# Editing a minibinder against a bacterial peroxiredoxin

The target is a bacterial thioredoxin-dependent peroxiredoxin.

Target sequence: MLEAGVQAPDFELPDQDGNKVKLSDFKGKWVVLYFYPKDMTPGCTTEACNFQEALPAFQNMEAVVLGVSKDSVERHKKFAEKHNLQFRLLSDAEGNVCETYGVWQEKNMYGRKYMGINRSTFLIDPDGKIARVYPKVKVKTHHEEVMNDLQKLKEGGKA

Starting binder sequence: QEFDDFSYDELYELAVRAYRVGVATGELDPLPSGEFPPMEELDEDEFQNFIDDFADFLLRVYNQ

Predicted starting complex, target first:
Amino acid sequence: MLEAGVQAPDFELPDQDGNKVKLSDFKGKWVVLYFYPKDMTPGCTTEACNFQEALPAFQNMEAVVLGVSKDSVERHKKFAEKHNLQFRLLSDAEGNVCETYGVWQEKNMYGRKYMGINRSTFLIDPDGKIARVYPKVKVKTHHEEVMNDLQKLKEGGKA
Amino acid sequence: QEFDDFSYDELYELAVRAYRVGVATGELDPLPSGEFPPMEELDEDEFQNFIDDFADFLLRVYNQ
Repeated sequence: MLEAGVQAPDFELPDQDGNKVKLSDFKGKWVVLYFYPKDMTPGCTTEACNFQEALPAFQNMEAVVLGVSKDSVERHKKFAEKHNLQFRLLSDAEGNVCETYGVWQEKNMYGRKYMGINRSTFLIDPDGKIARVYPKVKVKTHHEEVMNDLQKLKEGGKA
Repeated sequence: QEFDDFSYDELYELAVRAYRVGVATGELDPLPSGEFPPMEELDEDEFQNFIDDFADFLLRVYNQ
């Protein structure tokens, strides 16, 4: 998994409307780049809805939220419509961004080993550098954790 | 009911059923205890990750 202090690798992925989105499009803003296993599953839905609830606060702090999974553009569209998600969901179905960020990992749950997306988040600063890495996410409270950390980072920069 | 609308209790019951089916069909290896853990012994975040990762299998069992 990539670490804080390095330049976040750029990428180009389609969002739920088929629009190509580059990470570099958001230079000058903070980016909450989060990776999740699968659309329309209970934990992923809670995580997405929590980020949606927090979205106005992130926008007020000049931050964007980008979600990434291996789901198709079409499935992202259905997911966003069902839950009224207003932030971009990026499809890595034909890409390698999950692999590049090191979040495509071997998992072992209840005696079964498999490859999957490790639920994780990267907080990326306006210069495109990774400021924080969240390699272990508690779904219920993660949006608050990221929001609080962002506020502290911005306040520290204004000191 | 959509899969992401299931309650925690409904997901647990589905996971127990899916575990038993998967062991019976050979799709899953049996756990050392012989059974899926009791609900009170689950780490909630780990269980949520399991449910999300195995959604296709769980939905197949649900629709049988």

All structures and binding effects here are computed rather than measured, and they may be mistaken.

## The binder's N-terminal loop

Does leucine in place of Glu2 improve or worsen binding to the target?

Prediction: Neither; it looks neutral. Binder Glu2 only grazes target Lys82, and leucine finds no steady partner, so there seems to be little to lose in this pose. The parent sequence, meaning the best design so far, changes only when an edit improves on it.

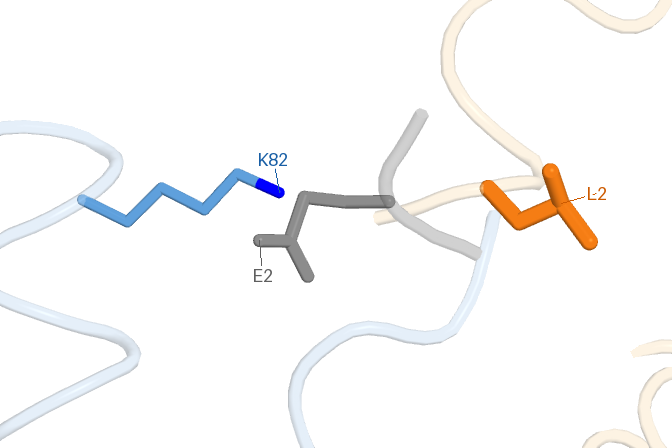
Leucine in place of Glu2 near target Lys82, with the old side chain gray, the new one orange and target residues blue. Throughout, dashed lines are the polar contacts of just the one model drawn; the text follows the consensus of the predictions, so the two can differ.

Is the design with methionine in place of Asp4 a downgrade from the parent sequence?

Prediction: Yes, a downgrade. Binder Asp4 rests against target Met40, Thr41 and Thr45, hydrogen-bonds to Thr45 and His83, and forms a salt bridge with Lys82. Methionine keeps none of these contacts and the binder shifts, which suggests that the small, charged side chain anchors this loop.

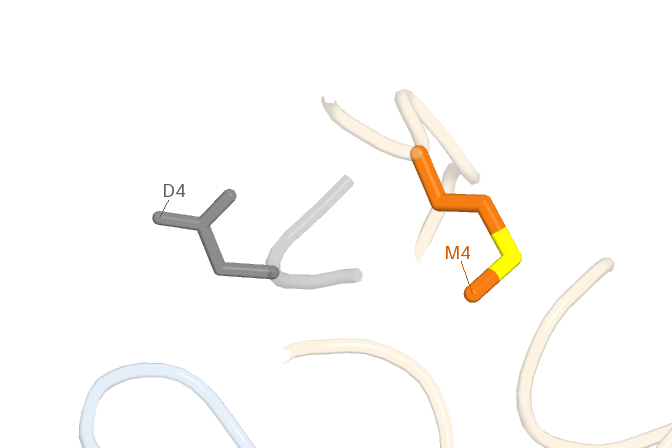
Methionine in place of Asp4, with the old binder laid onto the new pose.

## The second helix and the binder's loops

How do glutamine in place of Glu27 and asparagine in place of Asp52 affect the bound state?

Prediction: It is greatly destabilised, and no reliable pose emerges. Binder Glu27 only brushes target Arg112. Binder Asp52, on the second helix, touches target Pro37, hydrogen-bonds to Thr41 and the backbone of Gly43 and Cys44, and pairs with Arg119. Asparagine keeps the shape but loses the charge, a likely cause, although this design cannot separate the two edits.

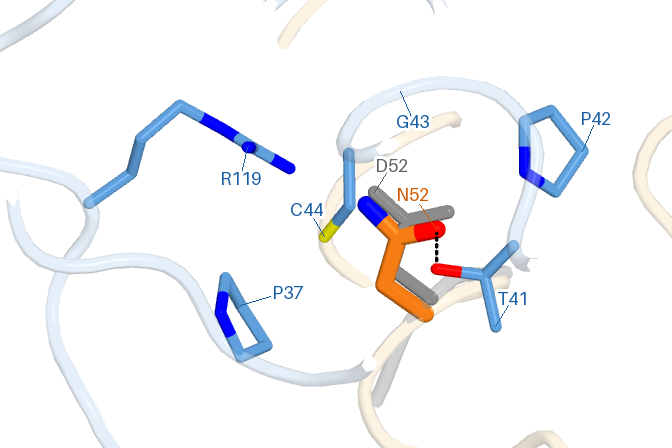
Asparagine in place of Asp52, among target Thr41, Gly43, Cys44 and Arg119.

Does valine in place of Phe54 help or hurt binding?

Prediction: It hurts. From the second helix, binder Phe54 lies against target Arg112 and Tyr114; with valine, the binder cannot be placed with confidence. Valine may be too short to reach these residues, and its branching near the backbone is generally unfavorable in a helix.

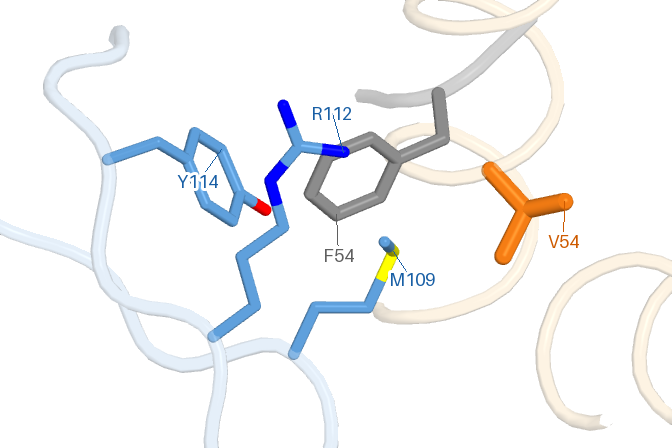
Valine in place of Phe54, near target Met109, Arg112 and Tyr114.

Should tryptophan in place of Asp5 count as a downgrade?

Prediction: No, essentially a lateral move. Binder Asp5 forms a salt bridge with target Lys82, which tryptophan merely skims. The bridge may be dispensable because its loop neighbour, binder Asp4, pairs with the same lysine.

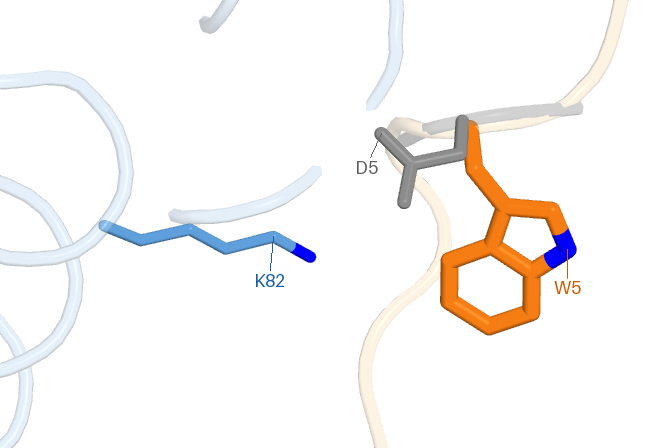
Tryptophan in place of Asp5, beside target Lys82.

What happens to the bound state with valine in place of binder Pro37 and histidine in place of Asp52?

Prediction: It is severely destabilised, leaving no dependable pose. In the parent sequence, the binder's loop proline leans on target Tyr110, while its Asp52 ties target Thr41, Gly43 and Cys44 to Arg119. Histidine is bulkier and lacks the negative charge, so it probably disrupts that network, but the proline edit could contribute.

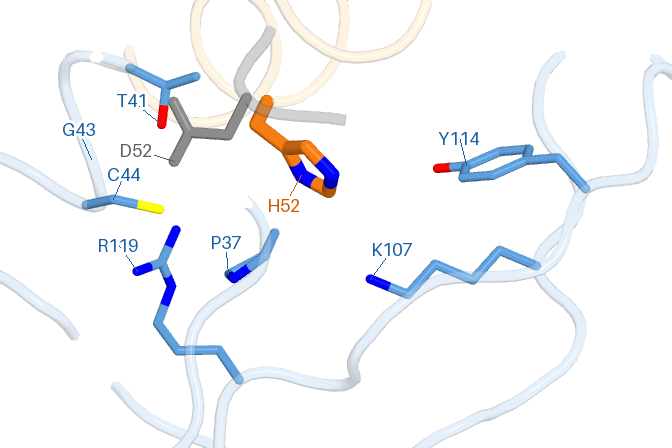
Histidine in place of Asp52, with target Thr41, Gly43, Cys44 and Arg119.

Does leucine in place of Asp52, on its own, improve or worsen binding?

Prediction: It worsens it greatly, and no convincing pose remains. Leucine branches like aspartate but can neither accept hydrogen bonds from the target backbone nor pair with target Arg119. This edit isolates position 52, and all three replacements are consistent with a need for a compact carboxylate there.

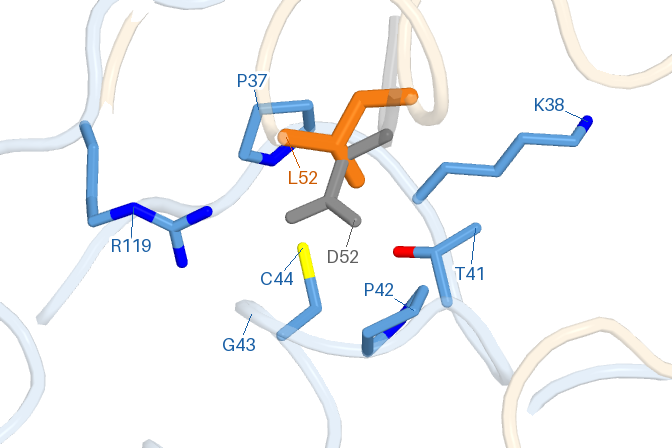
Leucine in place of Asp52, facing target Thr41, Pro42, Gly43, Cys44 and Arg119.

Is histidine in place of Asn49 a step down from the parent sequence?

Prediction: No, a step sideways. Binder Asn49, on the second helix, touches target Met109 and hydrogen-bonds to Arg119. Histidine bonds to target Lys107 instead, so one polar contact appears to compensate for another.

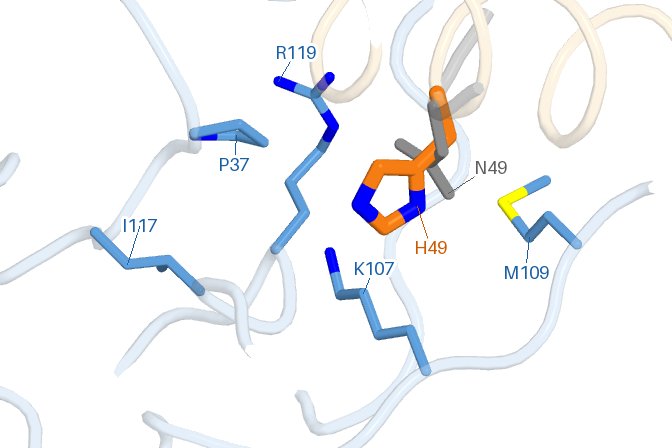
Histidine in place of Asn49, near target Lys107, Met109 and Arg119.

## Around target Arg112, Met40 and Tyr110

How would you characterise the impact of phenylalanine in place of Leu28 on the bound state?

Prediction: It is stabilised, and this design becomes the parent sequence. Both side chains reach from a binder loop to target Arg112, but a flat aromatic ring may suit arginine's flat, charged end better. Binder Glu27 also gains a salt bridge to that arginine.

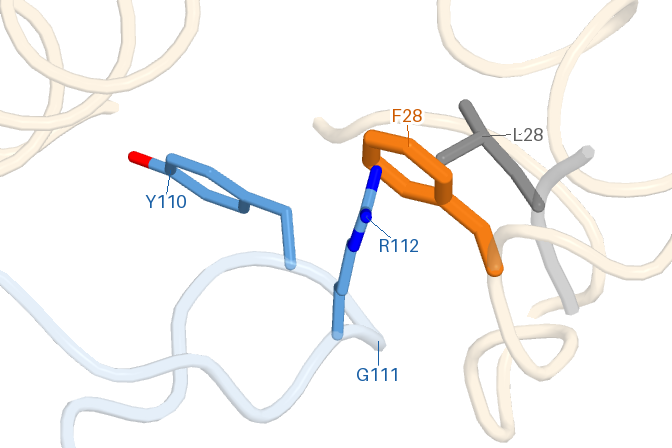
Phenylalanine in place of Leu28, by target Tyr110, Gly111 and Arg112.

With binder Phe28 present, does leucine in place of Glu2 strengthen or weaken binding?

Prediction: It weakens it. In this parent sequence, Glu2 lies against target Met40 and forms a salt bridge with Arg75. Leucine does neither, and binder Asp4 loses its contacts with target Thr45 and its backbone hydrogen bond to Met40. The formerly neutral edit probably costs more because the glutamate now has partners.

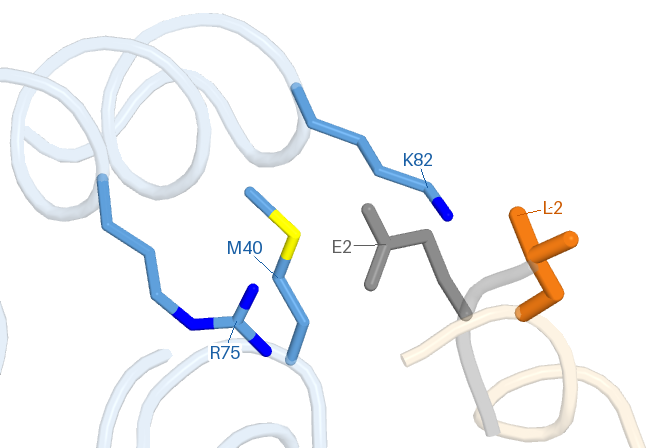
Leucine in place of Glu2, near target Met40, Arg75 and Lys82.

Would tryptophan in place of Phe50 be a downgrade?

Prediction: Yes, it would. Either ring on the second helix meets target Met109 and Tyr110, so the local contacts do not explain the result. The larger ring may nudge the binder, since its Asp4 loses a backbone hydrogen bond to target Met40 and its Glu27 loses the bridge to target Arg112.

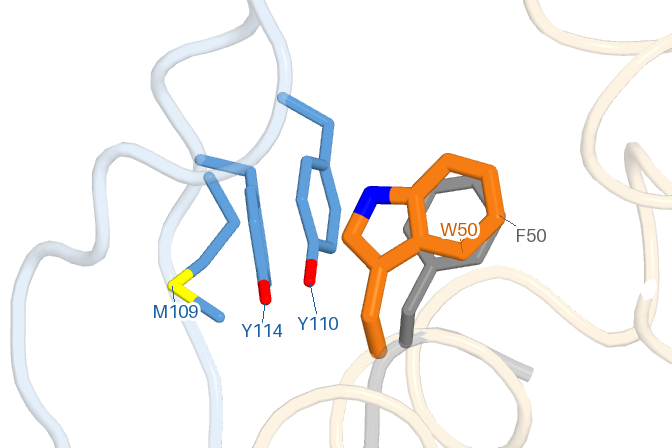
Tryptophan in place of Phe50, with target Met109, Tyr110 and Tyr114.

What does glutamine in place of Phe54 do to the bound state?

Prediction: It stabilises it greatly, and Gln54 joins Phe28 in the parent sequence. Glutamine keeps the packing against target Arg112 and Tyr114 and adds a hydrogen bond to Arg112. It seems to offer the reach that valine lacks, along with a polar tip. Nearby, binder Phe28 gains contact with target Gly111, and binder Glu27 trades its bridge to Arg112 for a backbone hydrogen bond. The predicted gain comes despite binder Glu2 letting go of target Met40 and Arg75.

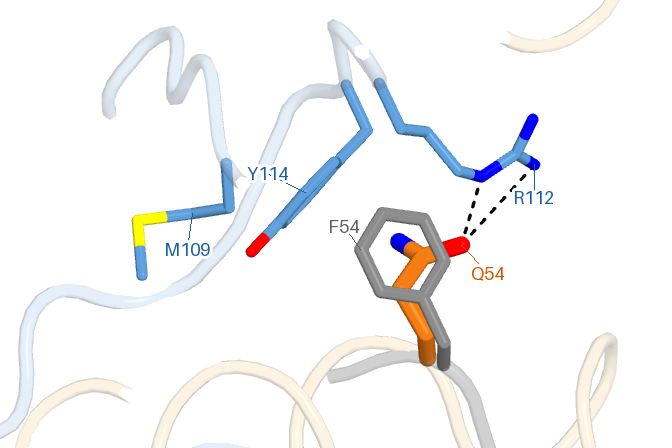
Glutamine in place of Phe54, beside target Met109, Arg112 and Tyr114.

## The loop between the binder's helices

Is binding better or worse with tryptophan in place of Leu31?

Prediction: Worse. Both side chains sit against target Tyr110, and the contacts offer no clear explanation. Several binder residues already surround that tyrosine, so crowding is one possibility.

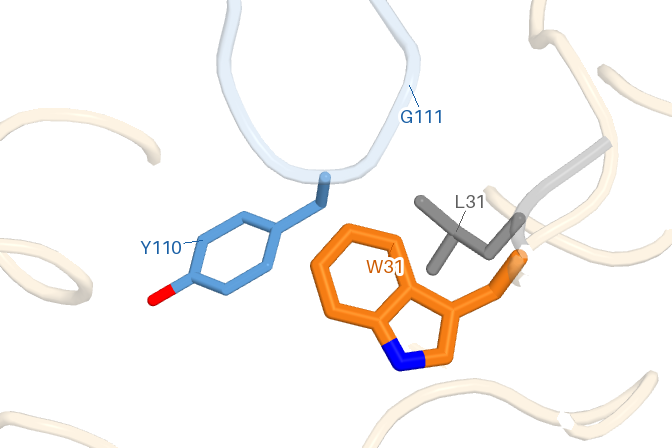
Tryptophan in place of Leu31, next to target Tyr110 and Gly111.

Does lysine in place of Asp29 set the design back?

Prediction: No, it stays about level. Both residues touch target Gly111 and share a backbone-to-backbone hydrogen bond with it. That bond does not use the side chain, which probably explains why reversing the charge is tolerated.

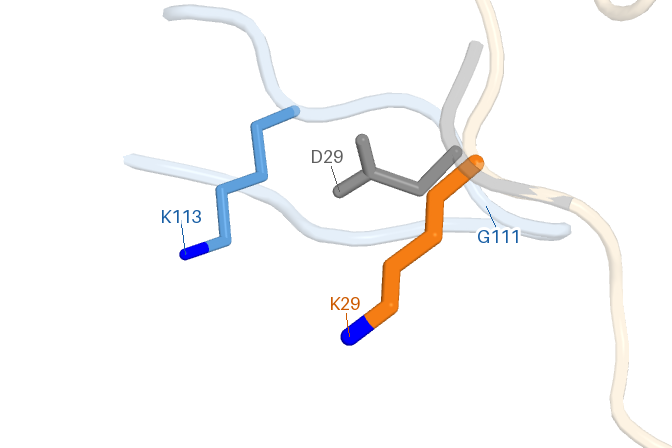
Lysine in place of Asp29, near target Gly111 and Lys113.

How does the bound state respond to lysine in place of Glu41?

Prediction: It is essentially unaltered. Neither side chain makes lasting contact with the target, so the charge here seems to matter little. The parent sequence takes up none of these three loop edits.

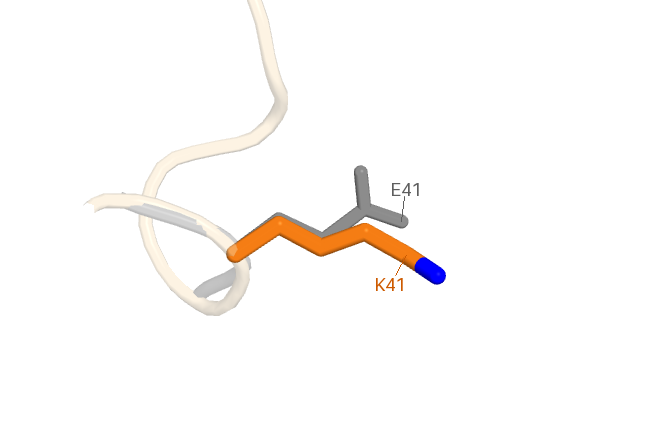
Lysine in place of Glu41, with no target residue close enough to draw.

## The target's Pro42 region and the strands flanking Tyr110

Do leucine in place of Phe3 and isoleucine in place of Gln48 improve or worsen binding?

Prediction: They improve it, and both enter the parent sequence. Binder Phe3 lies against target Thr41 and Pro42, whereas leucine makes a backbone-to-backbone hydrogen bond with Met40. On the second helix, binder Gln48 touches target Pro42 and Gly43; isoleucine touches only Pro42, whose nonpolar ring may suit it. Binder Glu2 regains target Met40 and Arg75, while binder Ala55 loses target Lys38. Neither edit can be credited alone.

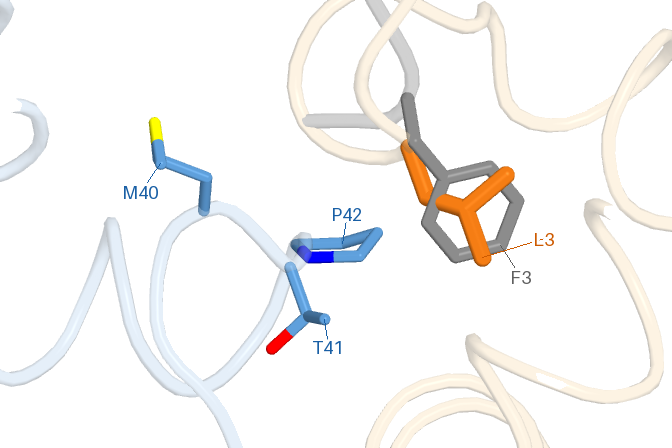
Leucine in place of Phe3, by target Met40, Thr41 and Pro42.

Is the design with histidine in place of Phe28 and glycine in place of Asp45 a downgrade?

Prediction: No, it is roughly equivalent, and the parent sequence stands. Histidine keeps contact with target Arg112 and exchanges Gly111 for Tyr110, hydrogen-bonding to its backbone. Glycine removes only a glancing contact between the second helix and target Lys138, though binder Glu44 loses its bridge to target Lys140. Gains and losses may cancel.

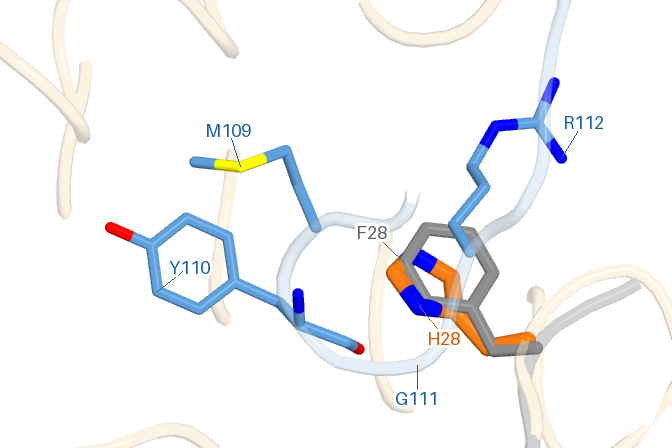
Histidine in place of Phe28, among target Met109, Tyr110, Gly111 and Arg112.

What is the impact on the bound state of isoleucine in place of Phe50 and histidine in place of Asp53?

Prediction: It is destabilised. Isoleucine retains target Met109 and Tyr110 but loses Tyr114, which binder Phe50 reaches in this parent sequence. One helical turn along, binder Asp53 pairs with target Lys107 and hydrogen-bonds to Tyr114. Histidine gives up both bonds, instead touching target Pro37, Met109 and Tyr114 and bonding to the Ile117 backbone. Contacts with target Gly111 and Arg112 also thin out. The new contacts apparently fail to repay the losses, and either edit could be responsible.

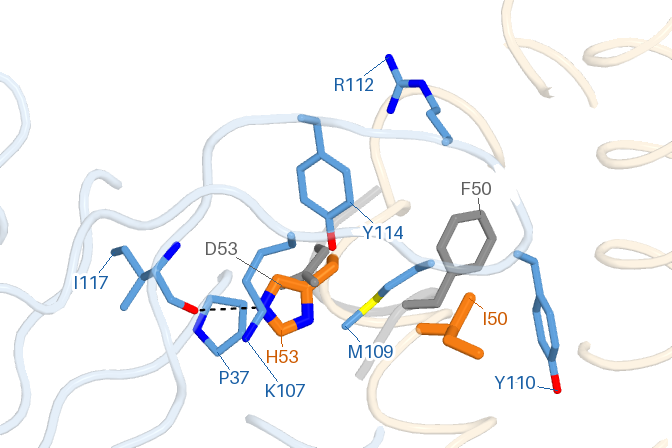
Isoleucine in place of Phe50 and histidine in place of Asp53, with target Lys107, Met109, Tyr110, Tyr114 and Ile117.

Do valine in place of Glu2 and glutamine in place of Asp56 help or hurt binding?

Prediction: They hurt it badly. Binder Glu2 touches target Met40 and pairs with Arg75, while binder Asp56, on the second helix, pairs with target Lys38. Neither replacement holds a steady contact. The pose shifts: binder Asp4 takes over target Lys38 and Arg75, but it and binder Leu3 lose their backbone bonds to target Met40. The two acids may help position the binder, though their separate shares are unknown.

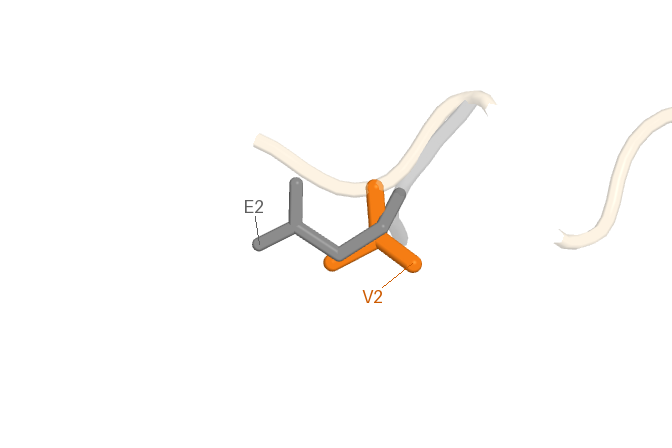
Valine in place of Glu2, with the old binder superimposed on the new pose.

## The whole interface

The best design carries leucine in place of Phe3, phenylalanine in place of Leu28, isoleucine in place of Gln48 and glutamine in place of Phe54. It is predicted to bind far better than the starting sequence, with a confidently modelled interface.

Final binder sequence: QELDDFSYDELYELAVRAYRVGVATGEFDPLPSGEFPPMEELDEDEFINFIDDQADFLLRVYNQ

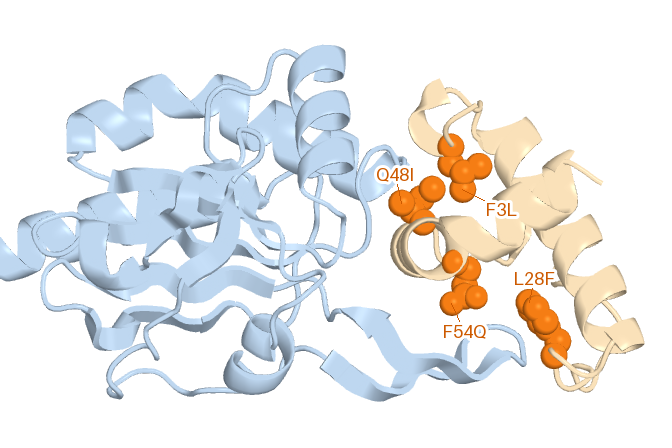
The final complex, with the target pale blue, the binder pale orange and the side chains that differ from the start as orange spheres.

The predictions favor a binder anchored by acidic side chains: Asp52 against target Thr41, Gly43, Cys44 and Arg119, and Asp4 against target Thr45, Lys82 and His83. Binder Glu2 is worth keeping where it reaches target Arg75. Paired edits give less direct support to binder Asp53 and Asp56, opposite target Lys107 and Lys38.

Around target Arg112, the predictions favor an aromatic ring at binder position 28 and glutamine at 54, which both packs and hydrogen-bonds. Near target Met40 and Pro42, they favor binder Leu3 and Ile48 as a pair, and around target Tyr110 they favor keeping binder Leu31 and Phe50.

Binder positions 5, 29, 41 and 49 appear tolerant of the replacements tried. The edits to avoid, on these predictions, are removing the anchoring carboxylates, shortening position 54 to valine, and enlarging position 31 or 50 to tryptophan.